The target was a DinB-like domain-containing protein from Bacteroidota.

Target sequence (its residues carry no prefix): MLQPVYQQLDTISDLLSEFDAKAPSVSEASVGWHLEHLLLVNGRVAEALIQSNPADYQWTFNLKKSIVLFIKRIPRGKAKAPKTARPEGNQSPEDLRNRIPGLKEKLAGLTKLHPNANFQHPFFGMLNLKTTIRFLFVHNQHHLKIVQDILAQKP

Starting antibody Fv (heavy chain H: and light chain L:, each numbered sequentially): VH: QVQLVESGGGVVQPGRSLRLSCAASGFTFSDYWMHWVRQAPGKGLEWVALIRIDGDNKYYADSVKGRFTISRDNSKNTVYLQVNTLRAEDTALYYCARAEPISMVFPTGYLDYWGQGTLVTVSS VL: QSVLTQPPSVSAAPGQMVTISCSGSSSTINRNAVSWYQHLPGTAPKLLIYDYDDRASGIPDRFSGSKSGTSVTLGITGLQTGDEADYYCGTLLENTMTVVFGGGTKLTVL

In silico complex, binder last:
């Protein structure tokens, strides 16, 4: 369940050497921005699951279809991130690297949660533990693809 | 131009019901969460309810749970508030407002456009 | 009692500056983005500031937002008589999917 997300965090760690890389034709934001954004999002979503009340969970229809449509709507730039998931631009690659082990441990703790631990998504509504982890993977992959596209433009 | 026009307010006796409507125009209605917010005479703003884009995800203030029902018809660009079992404390100007839900991960919690409101007066 | 606390009133002369505070808990202010609304008598409420410090479309730069600790602040410079209104902070509590407003602050321009 979490192994693909762990691999994405390892990829983030490896990509921190490219922190400053930019390709404005791909994204207004640098590699470093996207990587920090991912660390913020993974941390906030994990915390929401940990703090959730499983008794509040209500099942919703057509979730797989909604995830596919959501991917097409995710912006490639930084202007759409809310402040609580927006990099402030004051962290170094080393600062980000130091945050990854703690984040991995927090994510590992999700395996101990009730299956109905939940997260409130703006499009999908209330997601349970399994579906929230699937969403994290998809969101991480979107930004990692953008990073790969930025690096492909590098001379 | 974004417009939100509320209707259906009026003077009613306690225990009766009303259906409030909010007609939306100037934006893609089905992409937005819709809210109802009210203001009682001499009081501040009180949030009442929200409905997400799919119409099945609904949330209410504790003060109205079990009495009020929010709904929407995306084909008519309209959000509704069914206000049942009205009490004197439900007397207020009822505003419709929208919220942009499209962020990358988290709900955005601000109401960027509001209507002019429809007045509900509950008197015996 | 209100989850978000505002002073009941503030006042200043035209041309001066005023600040309006909105305070709450860390779980309210730091985990959930705060917005500011202007409510002029007889009109619809109007979004001024969202996401702590971002101005809404069409809002002049004499309106500003800031955050420090568990308090957010609306700043208004170059006060005009037309700024006389009630001002509300508000937030969506993501854990319950409910919206809360502060009690409101009445601004009087002398």
């Amino acid at each position: 369940m979490l192994q693909p997300v762990y691999q994405q965090l390892d990829t983030i760690s490896d990509l921190l050497s490219e922190f400053d890389a930019k390709a404005p034709s791909v994204s207004e934001a640098s590699v470093g921005w996207h990587l920090e954004h991912l660390l913020l999002v993974n941390g906030r979503v994990a915390e929401a699951l940990i703090q959730s009340n499983p008794a509040d969970y209500q099942w919703t229809f057509n979730l797989k279809k909604s995830i596919v449509l959501f991917i097409k709507r995710i912006p490639r730039g930084k202007a759409k991130a809310p402040k609580t998931a927006r990099p402030e631009g004051n962290q170094s690659p080393e600062d980000l690297r130091n945050r990854i082990p703690g984040l991995k441990e927090k994510l590992a703790g999700l395996t101990k949660l009730h299956p109905n631990a939940n997260f409130q998504h703006p499009f999908f509504g209330m997601l349970n533990l399994k579906t929230t982890i699937r969403f994290l993977f998809v969101h991480n992959q979107h930004h990692l693809k953008i990073v790969q596209d930025i690096l492909a433009q590098k001379p | 131009q974004v417009q939100l026009v509320e209707s259906g307010g009026g003077v009613v006796q306690p225990g009766r019901s009303l259906r409030l409507s909010c007609a939306a125009s100037g934006f893609t209605f089905s992409d937005y969460w819709m809210h109802w917010v009210r203001q009682a005479p001499g009081k501040g703003l009180e949030w009442v309810a929200l409905i997400r884009i799919d119409g099945d995800n609904k949330y209410y203030a504790d003060s109205v749970k079990g009495r009020f029902t929010i709904s929407r018809d995306n084909s008519k660009n309209t959000v509704y508030l069914q206000v049942n079992t009205l009490r004197a404390e439900d007397t207020a100007l009822y505003y419709c407002a929208r919220a942009e839900p499209i962020s990358m991960v988290f709900p955005t919690g601000y109401l960027d456009y509001w209507g002019q409101g429809t007045l509900v007066t509950v008197s015996s | 009692q209100s989850v978000l606390t505002q002073p009941p009133s503030v006042s200043a002369a035209p041309g001066q500056m005023v600040t309006i505070s909105c305070s709450g808990s860390s779980s309210t202010i730091n985990r959930n983005a705060v917005s500011w609304y202007q409510h002029l008598p007889g009109t619809a409420p109007k979004l001024l500031i969202y996401d702590y410090d971002d101005r809404a479309s069409g809002i002049p730069d004499r309106f500003s937002g800031s955050k420090s600790g568990t308090s957010v602040t609306l700043g208004i410079t170059g006060l005009q008589t037309g700024d006389e209104a009630d001002y509300y902070c508000g937030t969506l509590l993501e854990n319950t999917m409910t919206v809360v407003f502060g009690g409101g602050t009445k601004l009087t321009v002398l």

Every structure and every effect on binding described here came from computation, not measurement.

## Round 1: CDR-H2 and CDR-L2

With methionine in place of H:Tyr59, tyrosine in place of L:Asp51 and histidine in place of L:Tyr52, computed binding went down. No reliable complex emerged. H:Tyr59 had hydrogen-bonded to Gln120, L:Asp51 had formed a salt bridge with Arg86, and L:Tyr52 had rested against Lys83. The replacements could not supply the same hydroxyl or negative charge, a possible cost. The starting design remained the current lead.

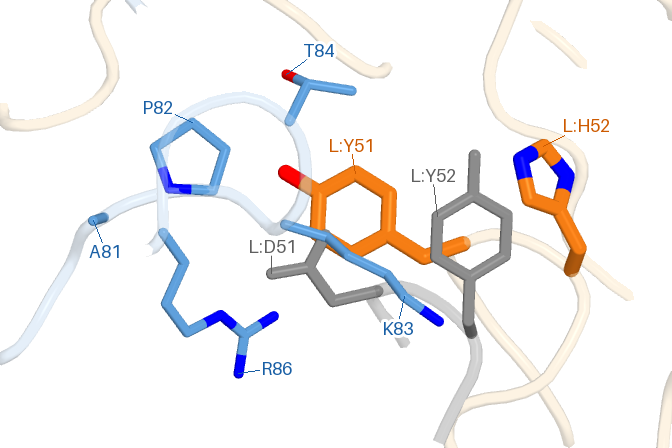
Tyrosine in place of L:Asp51 and histidine in place of L:Tyr52 near Pro82, Lys83 and Arg86, with old side chains gray, new ones orange and target residues blue. Only one of the repeated predictions is pictured each time, with dashes for its possible hydrogen bonds; a bond that most other predictions lack is treated as absent in the text.

## Round 2: CDR-H3 and CDR-L1

Isoleucine in place of H:Val105 and histidine in place of L:Arg31 were predicted to weaken binding. The valine had nestled against Val41, Phe135 and His139 on the target's helices, while the arginine had paired with Glu47. The variant's placement was too uncertain to show which mutation mattered.

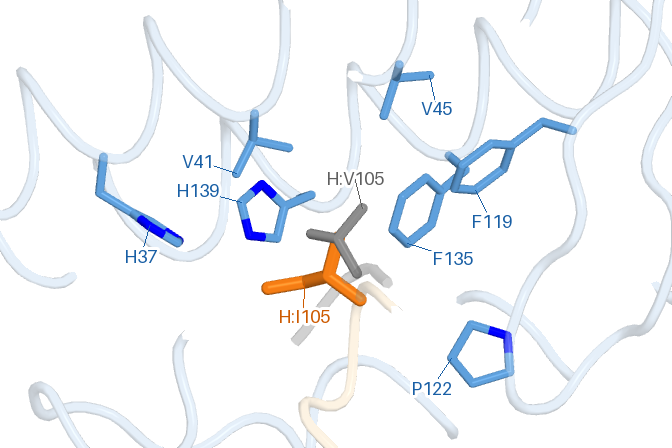
Isoleucine in place of H:Val105 near Val41, Phe135 and His139.

## Round 3: CDR-H1

Glutamate in place of H:Trp33 lowered predicted affinity. The tryptophan had lain against Pro122, in a target loop, and hydrogen-bonded to its backbone. Glutamate offers neither a broad ring nor a side-chain hydrogen-bond donor, which probably explained the loss, although its own position could not be modelled reliably.

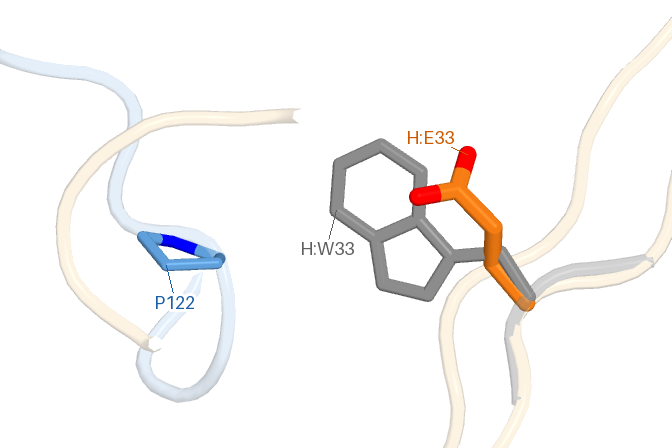
Glutamate in place of H:Trp33 beside Pro122, overlaid on the earlier pose.

## Round 4: CDR-H2 and CDR-H3

Asparagine in place of both H:Arg52 and H:Val105, with phenylalanine in place of H:Ile102, was disfavored by the calculation. H:Arg52 had hydrogen-bonded to Gln120 and the His121 backbone, whereas H:Ile102 had lacked a steady partner. Shorter reach at H:52 or polarity in the valine's largely nonpolar site might have hurt, but no dependable structure showed this.

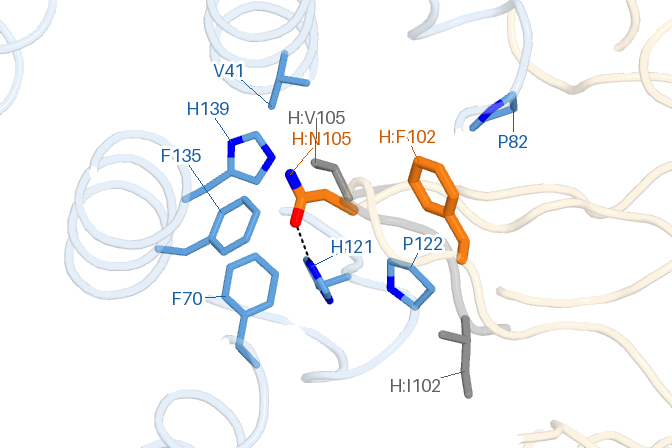
Asparagine in place of H:Val105 and phenylalanine in place of H:Ile102, with Val41, Phe70, Phe135 and His139.

## Round 5: CDR-H3, CDR-L1 and CDR-L2

Computed binding fell with threonine in place of H:Val105, phenylalanine in place of L:Arg31 and glutamate in place of L:Asp53. These put a hydroxyl in a packing position, removed Glu47's charged partner and lengthened the acid that had paired with Lys83. The binding geometry was unresolved, leaving the cause open.

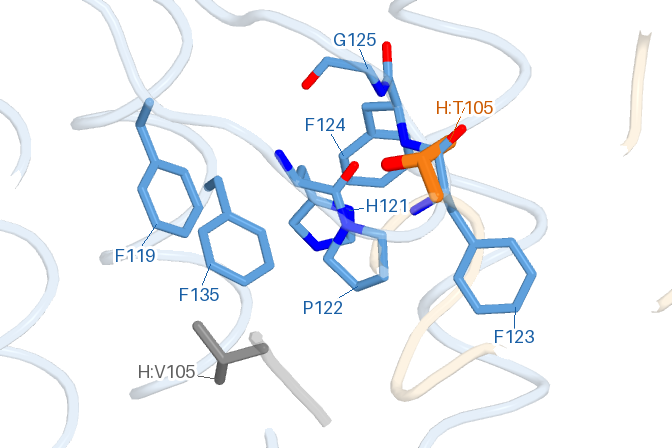
Threonine in place of H:Val105 near Phe119, His121 and Phe135, overlaid on the earlier pose.

## Round 6: CDR-H3

Alanine in place of H:Met104 left predicted affinity essentially unchanged. Methionine had only grazed its neighbors, including Phe70 and His121. Alanine sat against Phe70 and Ile74, and its backbone hydrogen-bonded to His121. Elsewhere, H:Glu100 paired with Lys80 and H:Ile102 met Pro122. The long side chain seemed dispensable here, but the current lead kept it.

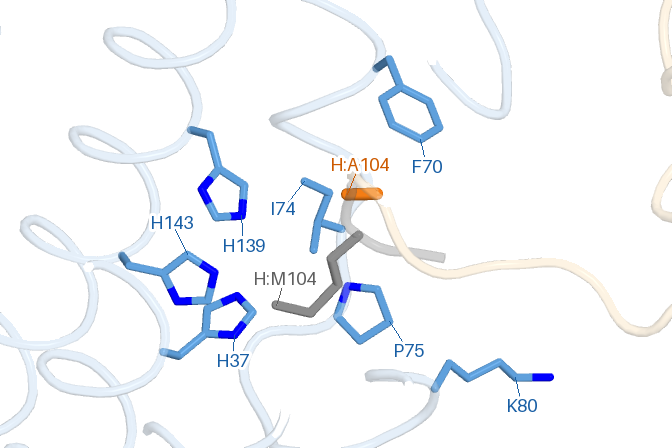
Alanine in place of H:Met104 near Phe70 and Ile74.

## Round 7: CDR-H2 and CDR-L2

A variant with isoleucine in place of H:Asn57, lysine in place of L:Asp51 and serine in place of L:Asp54 was predicted to bind more weakly. H:Asn57 had merely brushed the target, but both aspartates had paired with Arg86, and L:Asp54 also with Lys83. Replacing two acids with a base and a neutral residue plausibly suited this positive loop poorly, though no trustworthy arrangement was found.

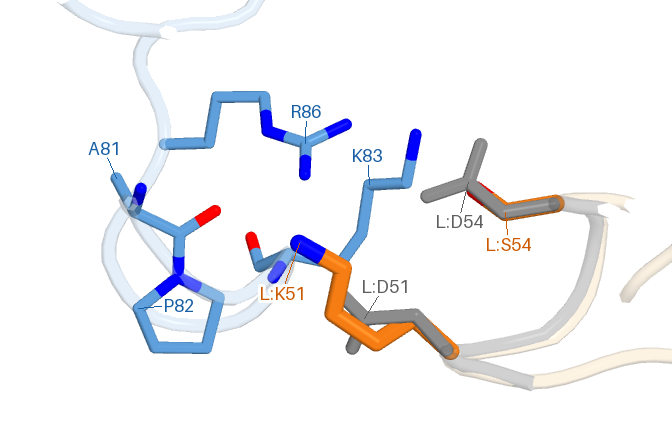
Lysine in place of L:Asp51 and serine in place of L:Asp54 near Lys83 and Arg86, overlaid on the earlier pose.

## Round 8: CDR-H2 and CDR-H3

Threonine in place of H:Ile53, alanine in place of H:Val105 and tryptophan in place of H:Phe106 decreased predicted affinity. H:Ile53 had leaned on Phe123, and H:Phe106 had filled a site lined by Val41, Arg44, Val45, Ala85 and Phe119. Shrinking two packing residues while enlarging a third may have spoiled the fit, but the modelled complex was too doubtful to tell.

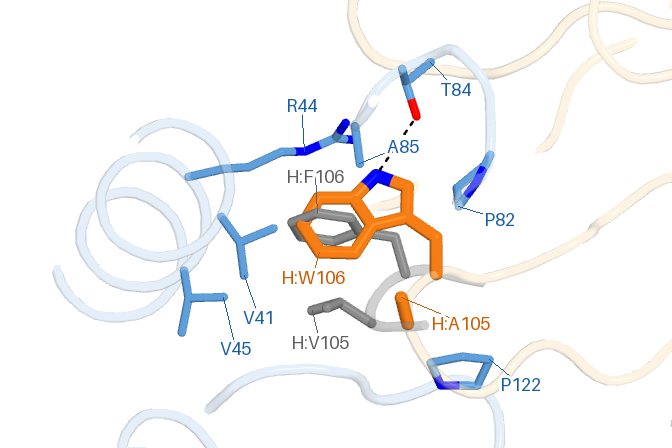
Tryptophan in place of H:Phe106 and alanine in place of H:Val105 near Val41, Arg44 and Val45.

## Round 9: CDR-H3 and CDR-L1

With isoleucine in place of H:Pro101, arginine in place of H:Ile102 and glycine in place of L:Ala33, computed binding went up. Neither original heavy-chain residue had made steady contact. H:Ile101 now packed against Pro122 and Phe123, H:Arg102 skimmed Lys80, and L:Gly33 gave up a faint contact with Thr84. The L:Arg31 backbone gained a hydrogen bond to Thr84, while both salt bridges to Arg86 disappeared. Added nonpolar packing may have helped, but no mutation was isolated. All three entered the current lead.

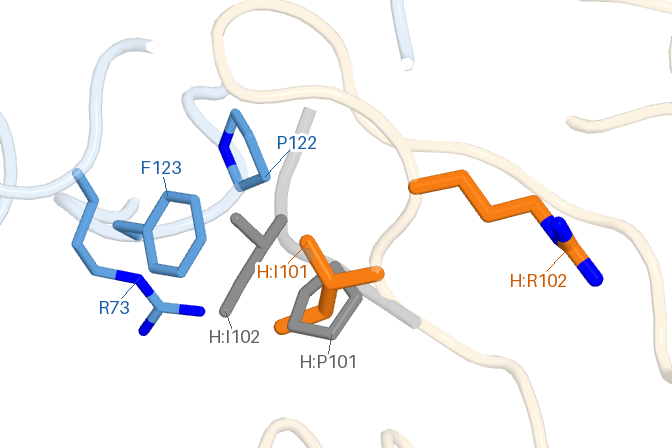
Isoleucine in place of H:Pro101 and arginine in place of H:Ile102, with Arg73, Pro122 and Phe123.

## Round 10: CDR-H3 and CDR-L1

The calculation strongly disfavored isoleucine in place of H:Val105, proline in place of H:Phe106 and lysine in place of L:Arg31. It gave no credible complex. Proline restricts the backbone and could hardly fill the phenylalanine's site, making it a likely contributor, though the other two mutations could not be cleared.

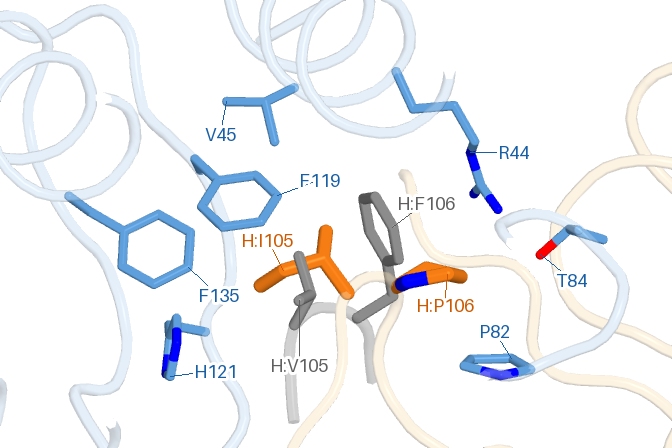
Isoleucine in place of H:Val105 and proline in place of H:Phe106 near Arg44, Val45, Phe119 and Phe135.

## Round 11: CDR-H3

Valine in place of H:Pro107 raised predicted affinity greatly. Proline had contacted Gln120; valine kept that contact and added Pro122, while L:Asp54 regained its salt bridge with Arg86. The branched side chain, and perhaps release from proline's backbone constraint, seemed to seat CDR-H3 better against this loop. The variant became the current lead.

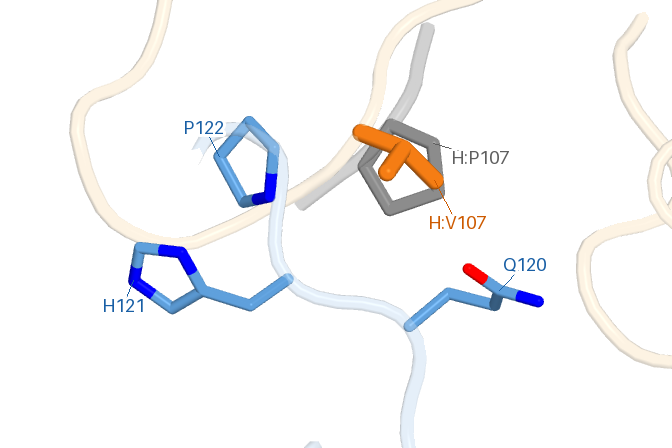
Valine in place of H:Pro107 beside Gln120, His121 and Pro122.

## Round 12: CDR-L1

Tyrosine in place of L:Arg31 made no appreciable difference to computed binding. Both residues hydrogen-bonded to Arg44 through their backbone. Tyrosine added a similar bond to Thr84 and rested on Glu47, whereas arginine had rested on Gln51. Reliance on backbone bonds may have explained this tolerance. The current lead retained arginine.

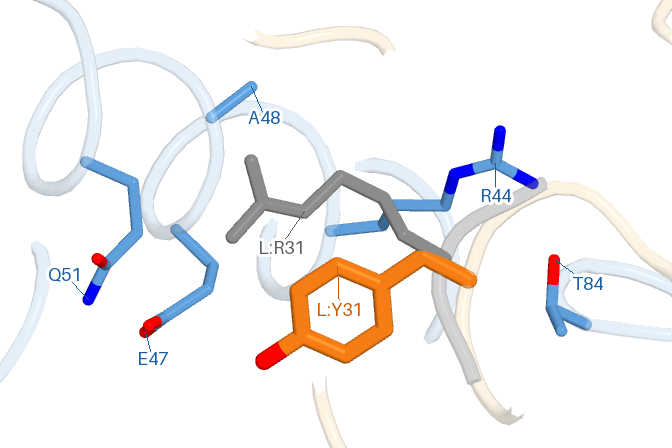
Tyrosine in place of L:Arg31 near Arg44, Glu47, Gln51 and Thr84.

## Round 13: CDR-H2 and CDR-H3

Tryptophan in place of H:Arg52 and glutamate in place of H:Thr108 gave a variant predicted to bind more tightly. Arginine's hydrogen bonds to Gln120 and the loop backbone gave way to a ring lying across His121, Pro122 and Gly125. H:Glu108 only grazed Lys80, where threonine had had no steady contact. H:Asp54 and H:Asp56 engaged Lys65, although contacts from H:Ile101 to Phe123 and L:Asp51 to Pro82 were lost. Broad packing may have outweighed the missing bonds, but the credit belonged to the pair, which joined the current lead.

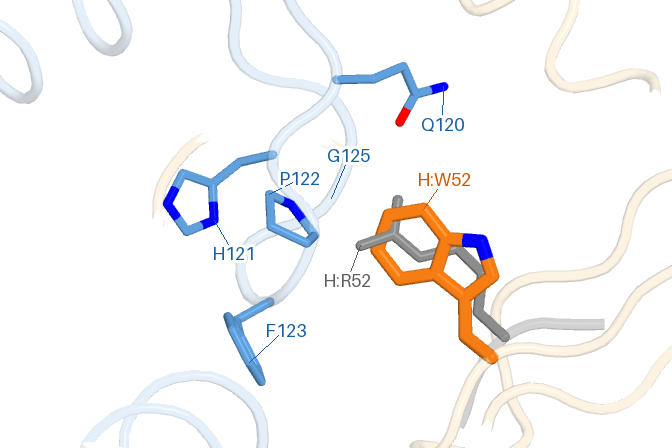
Tryptophan in place of H:Arg52 beside His121, Pro122 and Gly125.

## Round 14: CDR-H3 and CDR-L3

Computed binding dropped sharply with tyrosine in place of H:Met104 and glutamine in place of L:Met97. By now H:Met104 lay among Phe70, Arg73, Ile74, Ala79 and Phe123. Tyrosine kept all but Arg73 and hydrogen-bonded to the Ile74 backbone, while glutamine preserved methionine's contact with Gln120. Arg73 lost its bond to the H:Ile101 backbone but gained H:Asp31 and H:Ile53 as partners. These contacts did not explain so large a fall.

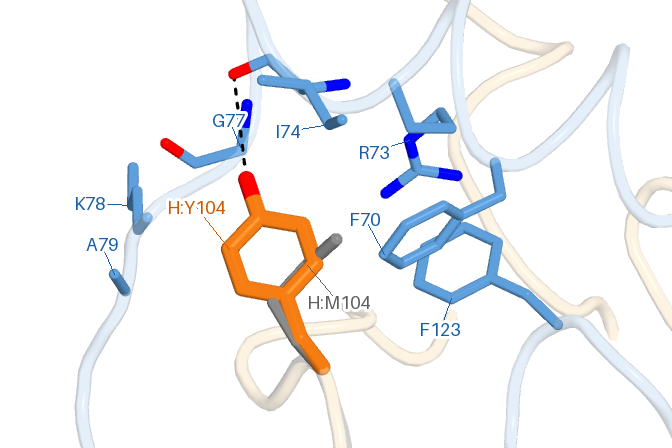
Tyrosine in place of H:Met104 among Phe70, Arg73, Ile74, Ala79 and Phe123.

## Round 15: CDR-H1 and CDR-H3

Histidine in place of H:Trp33, leucine in place of H:Arg102 and methionine in place of H:Val105 greatly decreased predicted affinity. The smaller ring scarcely reached Pro122. Leucine lost arginine's packing and backbone hydrogen bond with Lys80, and methionine exchanged Phe135 for Phe119. Several loosened contacts probably outweighed the gains elsewhere, which included a hydrogen bond from H:Asn57 to Thr60.

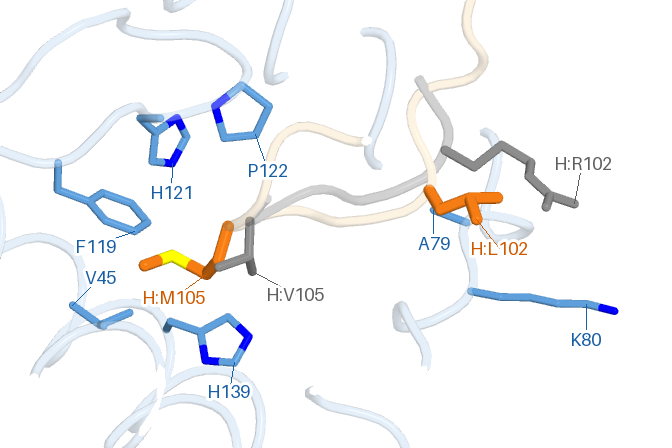
Methionine in place of H:Val105 and leucine in place of H:Arg102 near Lys80, Phe119 and His139.

## What the predictions favored

The best design came from round 13 and was predicted to bind far more tightly than the start. It carried H:Trp52, H:Ile101, H:Arg102, H:Val107, H:Glu108 and L:Gly33.

Final sequence: VH: QVQLVESGGGVVQPGRSLRLSCAASGFTFSDYWMHWVRQAPGKGLEWVALIWIDGDNKYYADSVKGRFTISRDNSKNTVYLQVNTLRAEDTALYYCARAEIRSMVFVEGYLDYWGQGTLVTVSS VL: QSVLTQPPSVSAAPGQMVTISCSGSSSTINRNGVSWYQHLPGTAPKLLIYDYDDRASGIPDRFSGSKSGTSVTLGITGLQTGDEADYYCGTLLENTMTVVFGGGTKLTVL

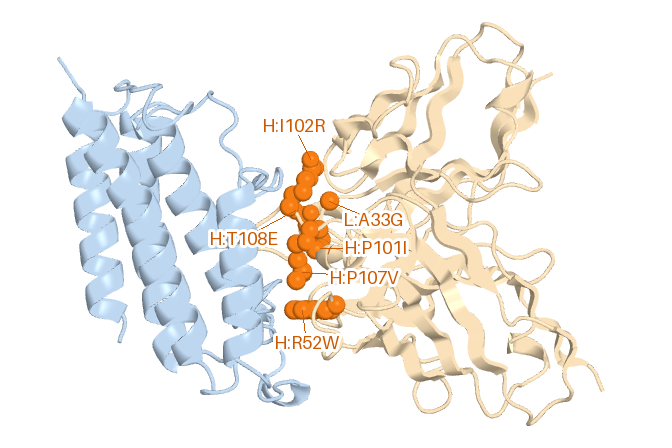
The final complex, with the target pale blue, the binder pale orange and side chains that differ from the start as orange spheres.

The predictions favored nonpolar coverage of the target loop around Pro122, with large rings at H:33 and H:52 and branched side chains at H:101 and H:107. Among these, only the H:33 and H:107 positions were tested alone. H:Val105 and H:Phe106 supplied compact and aromatic packing against the helices. Every variant altering either was disfavored, though always alongside other mutations.

Around this core, the favored design placed acids opposite positive target residues: L:Asp51, L:Asp53 and L:Asp54 faced Lys80, Lys83 and Arg86, H:Asp56 faced Lys65, and L:Glu94 faced Arg44. L:31 tolerated tyrosine, and H:104 tolerated alanine in the starting design.

The calculations argued against an acid at H:33 and proline at H:107. More tentatively, they argued against removing the CDR-L2 acids, resizing H:Val105 or H:Phe106, or combining a bulky ring at H:104 with a polar residue at L:97.